# Editing a helical minibinder against a DUF5082 protein

## The starting design

The target was a DUF5082 domain-containing protein from Peribacillus asahii, possibly a single domain of it.

Target sequence: MGEVLNVVFDSSLSSLYSKLAKKQDELRRLQEIIPELEQLYNDFAINALACLEPSLAADAWKGDIASDFDEFRNREVYDSYKQILDEQFPQLFLIIQSKIESLLEEIQALHKAIAAAEAAAREEKEAKALQGK

Starting binder sequence: MDKDEDFKIFTKLEKNAKKILKIPEKENPFGPVGDQKIVKLVKKYKDFLEEIIELFEEEEEEE

The two are predicted to dock like this:
């Protein structure tokens, strides 16, 4: 534990404090995004019927070649919306959750490094006081 | 390793959202009312995605 060095006046301890503050801010911002993202996911799910039922609204366009082309375009939009809802939202939540877990581990490691650096600085100060007089 | 995979996923997510947003409102297959809701939702999704990407990029900027 004494390996942290006498860096009380060193920029490395200041660098650790700065890095901790950055990581804590990143964690806070990600945690604040989660409930908004969950609400958006729910809104996507609720409105999926609007995407899933274009054929239920089809009534006057039977036998039209332009109708076949519009049907193809509708499928592409529908497929993209469904992919966002069914695959991409779950992927995004997993990525964010994994990042939160990584940030928590980094923050814990930074707290330990800071505590060790502060303890080493106190021990050095006490040793000098004992020797200097 | 995992950061490059996250960025690839973010790029794919953004591409999918942009695909929906390129369709003109009056040509959207969901009709005027459904069209407007879907476009607003996808735009909001894209905006959140960009905010998340920025947060991930800030972490990479310095060792």
């Amino acid at each position: 534990m004494g390996e942290v060095l006498n860096v009380v006046f060193d920029s490395s301890l200041s660098s650790l404090y700065s890095k901790l503050a950055k990581k804590q801010d990143e964690l806070r911002r990600l945690q604040e995004i989660i409930p908004e993202l969950e609400q958006l996911y729910n809104d996507f799910a609720i409105n999926a019927l609007a995407c899933l039922e274009p054929s239920l609204a089809a009534d006057a366009w039977k036998g039209d070649i332009a109708s076949d082309f519009d049907e193809f375009r509708n499928r592409e939009v529908y497929d993209s919306y469904k992919q966002i809802l069914d695959e991409q939202f779950p992927q995004l939540f997993l990525i964010i959750q994994s990042k939160i877990e990584s940030l928590l581990e980094e923050i814990q490691a930074l707290h330990k490094a800071i505590a060790a650096a502060e303890a080493a600085a106190r021990e050095e100060k006490e040793a000098k006081a004992l020797q200097g007089k | 390793m995992d950061k490059d995979e996250d960025f690839k996923i973010f790029t794919k997510l953004e591409k999918n959202a942009k695909k929906i947003l390129k369709i003109p409102e009056k040509e959207n297959p969901f009709g005027p009312v459904g069209d407007q809701k879907i476009v607003k939702l996808v735009k909001k999704y894209k905006d959140f995605l960009e905010e998340i990407i920025e947060l991930f990029e800030e972490e990479e900027e310095e060792e």

All structures and binding outcomes described here were computed, not measured.

The 63-residue binder laid two helices, joined by a loop, against the target's helices. Helix 1 ran along the target's Ser80 to Ile95, and the loop lay near its Arg73 and Val77. Helix 2 covered a hydrophobic strip including target Ile33, Leu40 and Phe44, and ended among charged residues.

## The middle of both helices

Round 1 introduced L13Y, and the modelled interaction became stronger. In helix 1, the leucine had touched only target Gln88, whereas the tyrosine also reached Gln91 and Leu92. Its broad, partly polar ring probably suited this mixture of amide and hydrocarbon groups. The edit was carried forward.

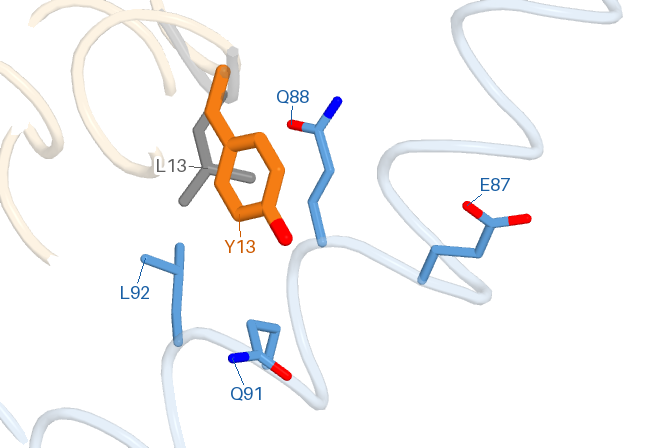
L13Y beside target Gln88, Gln91 and Leu92, with the old side chain gray, the new one orange and target residues blue. Here and below, any dashes link polar atoms that lie close in one sampled model; the discussion ignores those that don't recur across predictions.

K37I, in round 2, left the modelled interaction about the same as in the best design so far. Isoleucine still rested against target Asn47 but could not form the lysine's hydrogen bond, which therefore seemed dispensable. Lysine stayed.

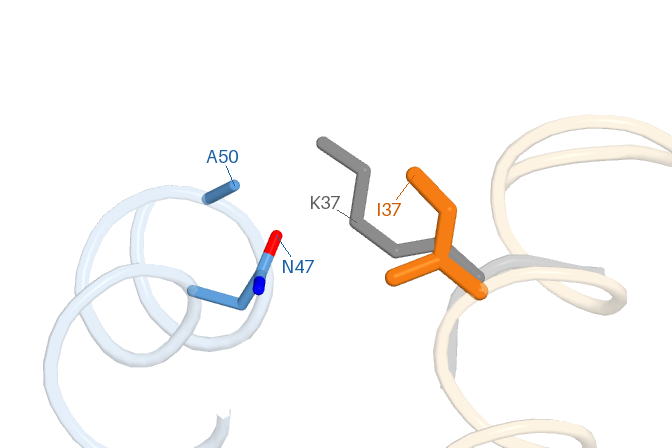
K37I near target Asn47 and Ala50.

In round 3, Y45D made the modelled interaction much weaker and was discarded. From helix 2, the tyrosine had touched target Leu40, Phe44, Ile84, Phe89 and Leu92 and hydrogen-bonded to Gln88. Aspartate retained only Leu40, Phe44 and Phe89. The lost reach and the cost of placing a charge among hydrophobic groups probably both contributed.

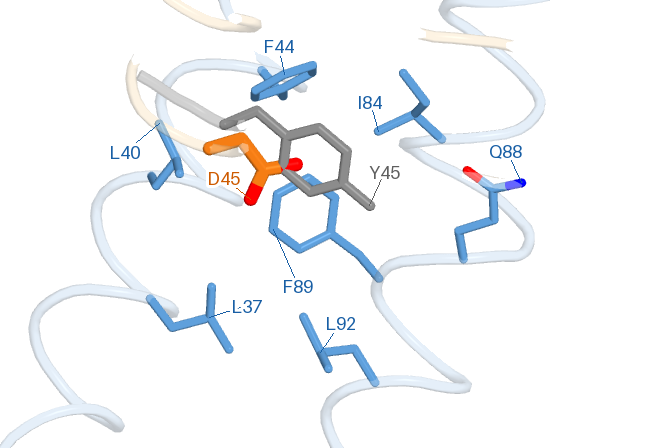
Y45D among target Leu40, Phe44, Ile84, Gln88, Phe89 and Leu92.

Round 4 tested F48I, with little change in the modelled interaction. The smaller helix 2 side chain kept target Glu36 and Leu37 but lost Ile33 and Leu40, suggesting that a ring was not essential here. The edit was not adopted in this round.

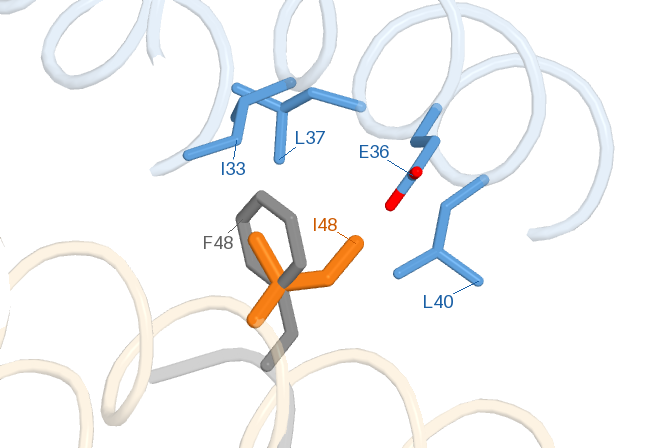
F48I facing target Ile33, Glu36, Leu37 and Leu40.

## Helix 1 and the loop

With F10V and F30I in round 5, the modelled interaction held steady. Binder Val10 kept target Ile95 but lost Leu92, while Ile30 in the loop touched target Arg73 as the phenylalanine had. Smaller hydrophobic residues appeared adequate, but neither was kept.

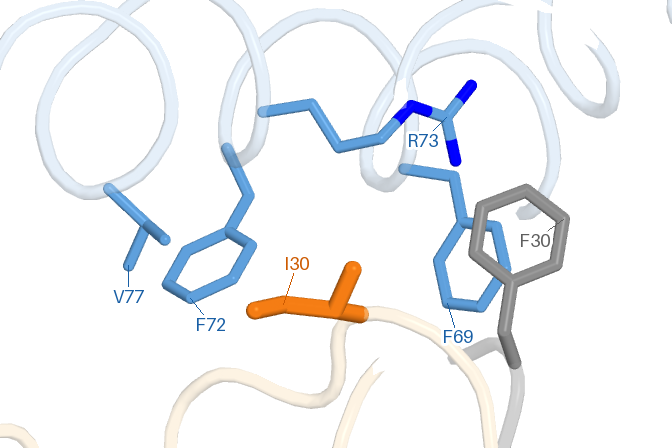
F30I near target Phe69, Arg73 and Val77, with the old binder laid onto the new pose.

Round 6 paired Y13Q with P29I, and the modelled interaction was essentially unchanged. Binder Gln13 gave up target Leu92 but hydrogen-bonded to Gln91 and the backbone of Gln88. Binder Ile29 exchanged the proline's contact with target Phe69 for Arg73, Asn74 and Val77. These gains may have offset the losses, and the pair was set aside.

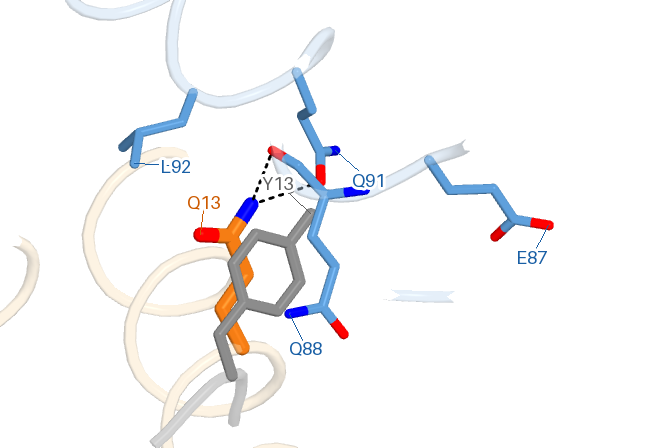
Y13Q beside target Gln88, Gln91 and Leu92.

## The hydrophobic strip and the charged end

F10S and E59D together weakened the modelled interaction in round 7 and were dropped. Serine lost the phenylalanine's hold on target Leu92 and Ile95. Near the end of helix 2, Asp59 kept the salt bridge to target Lys99 and added one to Lys23, but lay near both Glu26 and Glu106. Lost hydrophobic contact, charge repulsion or both could have been responsible.

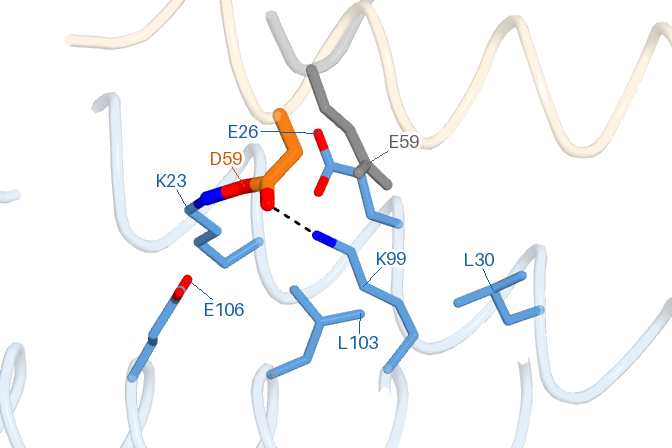
E59D among target Lys23, Glu26, Lys99 and Glu106.

Round 8 combined N16G with Y45I and gave a weaker modelled interaction. Glycine removed a hydrogen bond to target Gln83, and glycine generally destabilizes helices. Binder Ile45, like the earlier aspartate, lost target Ile84, Gln88 and Leu92, and the binder shifted. This hinted that position 45 needed reach as well as hydrophobicity, although the edits could not be separated. Neither was retained.

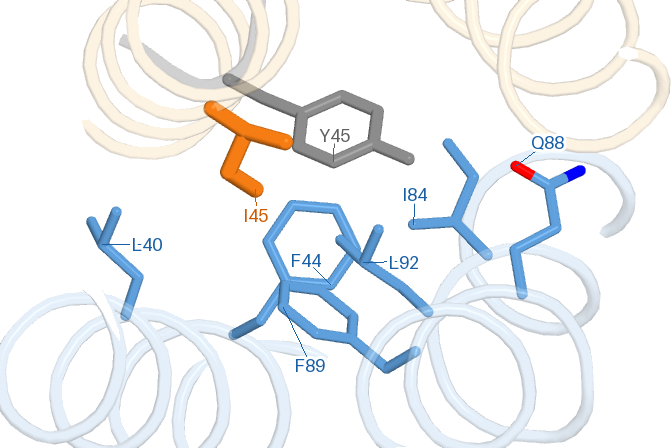
Y45I among target Phe44, Ile84, Gln88, Phe89 and Leu92.

In round 9, L55A and E59A strengthened the modelled interaction. Binder Ala55 still touched target Arg29. Ala59 made only glancing contacts, giving up the salt bridge to target Lys99 but also removing a negative charge beside Glu26. Nearby, binder Glu54 gained a salt bridge to target Arg29, and binder Ile52 and Phe56 met target Ile96 and Leu30, respectively. Less repulsion and a closer fit were plausible causes. Both alanines entered the best design so far.

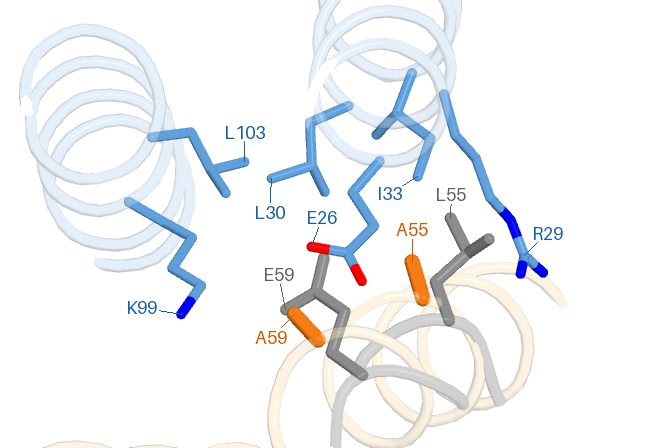
L55A and E59A near target Glu26, Arg29, Leu30 and Lys99.

I52L made no appreciable difference to the modelled interaction in round 10. Leucine kept target Ile96 and added Ile33, so this hydrophobic patch seemed to accept either isomer. Isoleucine remained.

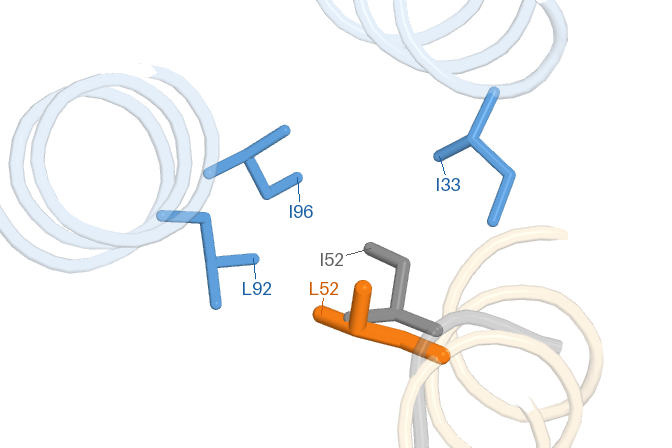
I52L against target Ile33, Leu92 and Ile96.

## The loop and its flanking helices

Round 11 brought Y13L and F30M, and the modelled interaction grew weaker. Binder Leu13 touched target Gln88 and Leu92 and formed a backbone hydrogen bond to Gln88, but missed Gln91, which tyrosine and glutamine had both reached. Met30 lost the loop's contact with target Phe72. The result agreed with round 1, though methionine may have contributed, and both edits were discarded.

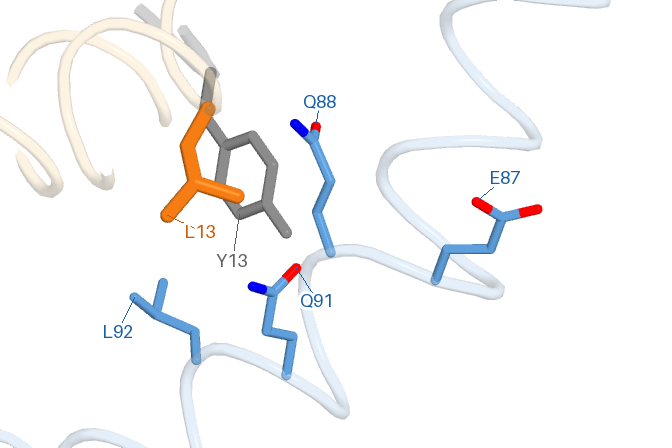
Y13L beside target Gln88, Gln91 and Leu92.

After E51M in round 12, the modelled interaction was much as before. Methionine removed a negative charge near target Glu36 and touched Ile33. These apparently favorable changes did not explain the flat result, and glutamate stayed.

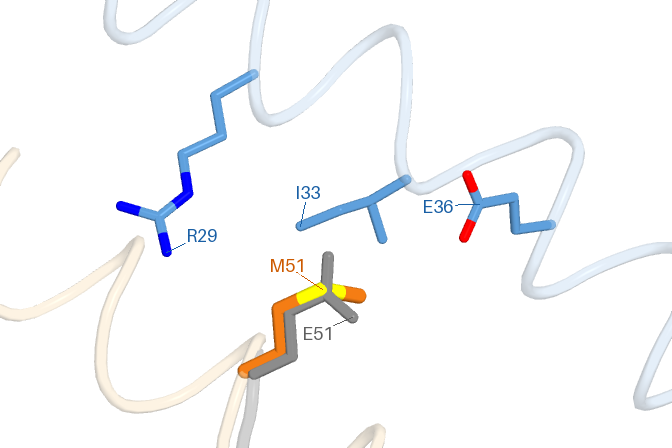
E51M near target Arg29, Ile33 and Glu36.

P32R and F48Y, in round 13, neither strengthened nor weakened the modelled interaction noticeably. Binder position 32 made no lasting contact as proline or arginine. Tyr48 hydrogen-bonded to target Glu36 and traded Ile33 for Leu40, again suggesting a tolerant site. The pair was not kept.

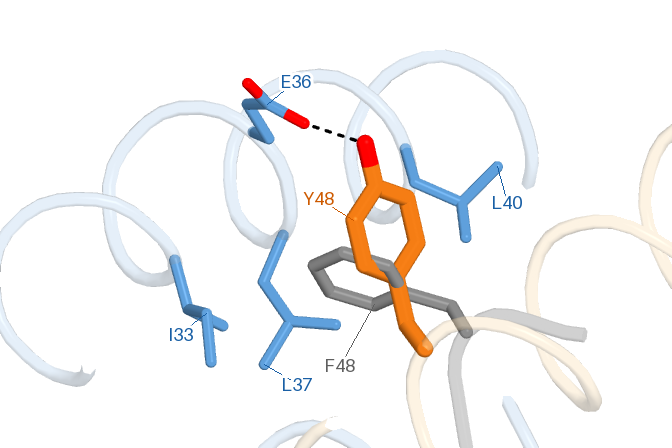
F48Y facing target Ile33, Glu36, Leu37 and Leu40.

Round 14 tried I23K with P32W, leaving the modelled interaction about level. In the loop, Lys23 replaced a hydrophobic contact with target Val77 by a salt bridge to Glu76, while binder Trp32 reached target Arg73. Such peripheral contacts may have been too exposed to matter, and neither edit went forward.

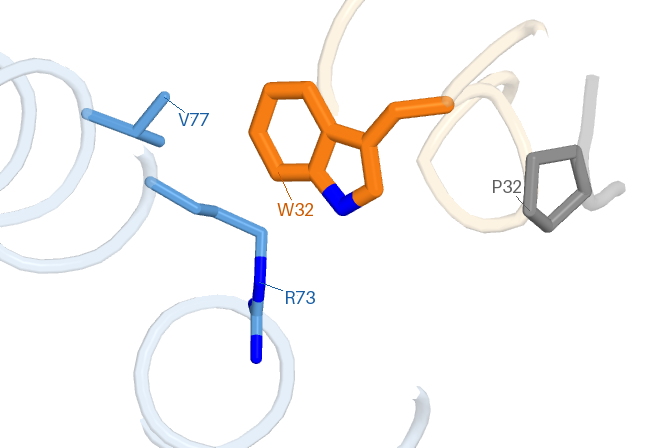
P32W near target Arg73 and Val77, with the old binder laid onto the new pose.

With I9F and I38Y in round 15, the modelled interaction became far weaker. Binder Phe9 touched target Ile95, as isoleucine had, and Tyr38 added target Cys51 and Val77 to the existing Tyr81 contact. The contacts did not account for the decline, although either ring might have been too bulky. Both isoleucines stayed.

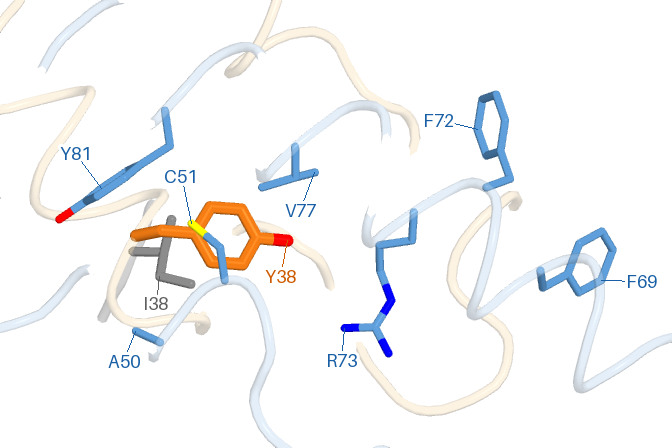
I38Y among target Cys51, Val77 and Tyr81.

## The second half of helix 2 and the loop

A55V barely altered the modelled interaction in round 16 and was not adopted. Valine touched target Glu26 and Leu30 as well as Arg29, but the wider contact brought no evident benefit over alanine.

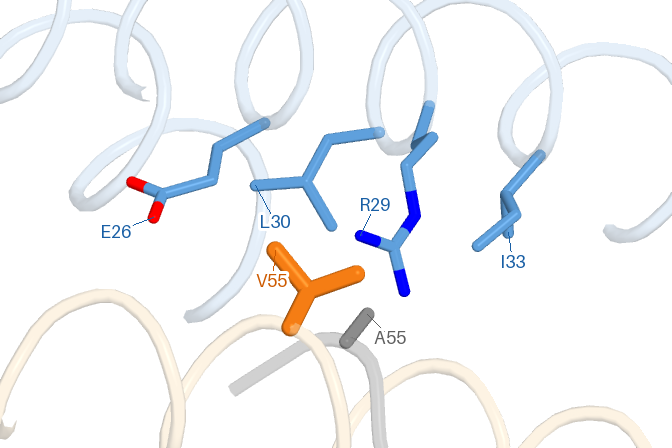
A55V near target Glu26, Arg29 and Leu30.

Round 17 joined F48I with E62N, and the modelled interaction got stronger. This time binder Ile48 preserved the phenylalanine's contacts with target Ile33, Glu36 and Leu37. Asn62 gave up salt bridges to target Lys22 and Lys23, but hydrogen-bonded to Glu26 where glutamate had faced it with a like charge. Because F48I alone had changed little, E62N was the likelier cause, although that earlier test preceded the alanine edits. Both were carried forward.

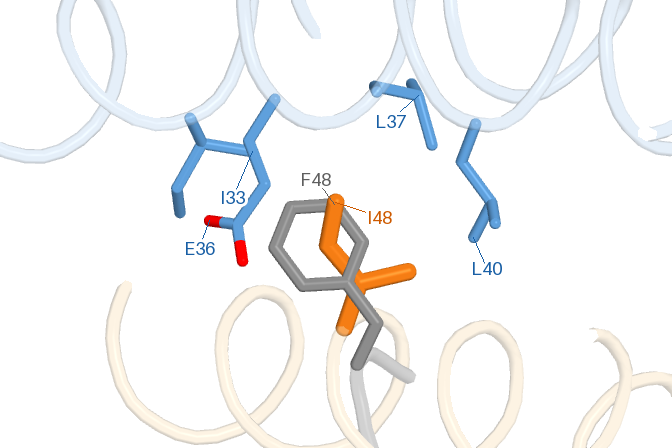
F48I against target Ile33, Glu36 and Leu37.

In round 18, E27L and V33K had no clear effect on the modelled interaction. The loop's Leu27 lay against target Arg73 as glutamate had, and binder position 33 made no stable contact before or after. Neither edit was retained.

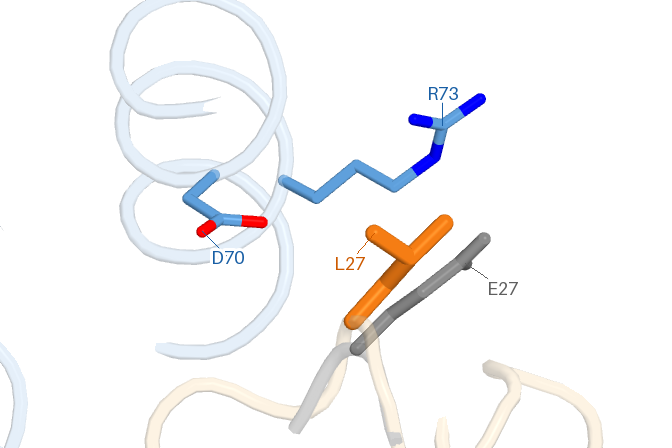
E27L near target Asp70 and Arg73.

## The whole interface

The best design overall came from round 17 and carried L13Y, F48I, L55A, E59A and E62N. Its modelled interaction was much stronger than the starting design's, and its interface was predicted with confidence.

Final binder sequence: MDKDEDFKIFTKYEKNAKKILKIPEKENPFGPVGDQKIVKLVKKYKDILEEIIEAFEEAEENE

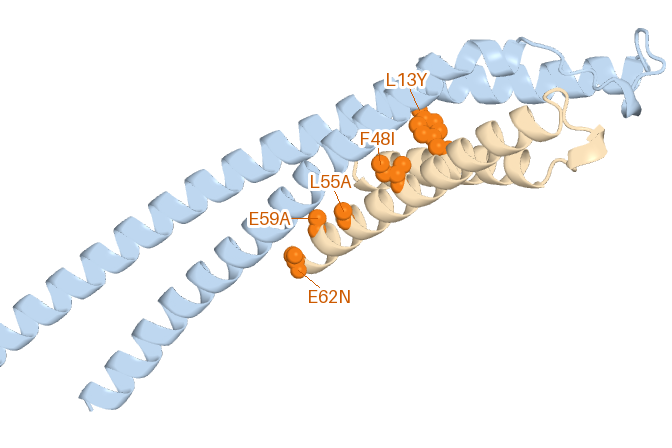
The final complex, with the target pale blue, the binder pale orange and side chains that differ from the start shown as orange spheres.

The predictions favored a hydrophobic core anchored by binder Tyr45, whose ring spanned the target's Phe44 and Phe89 patch and hydrogen-bonded to Gln88. At binder position 13 they favored a side chain that reached target Gln91, with tyrosine the best supported. Binder positions 10, 48 and 52 accepted more than one hydrophobic residue, while Leu41 and Phe56 contributed contacts but were never varied. Near target Glu26, the predictions favored uncharged residues, with alanine at binder position 59 and asparagine at 62, even at the cost of salt bridges. A small residue sufficed at 55.

The clearest thing to avoid was a short, charged residue at binder position 45. Paired edits also cautioned against serine at 10 with aspartate at 59, glycine at 16 with isoleucine at 45, and aromatic rings at both 9 and 38. Added contacts around the loop brought no predicted gain.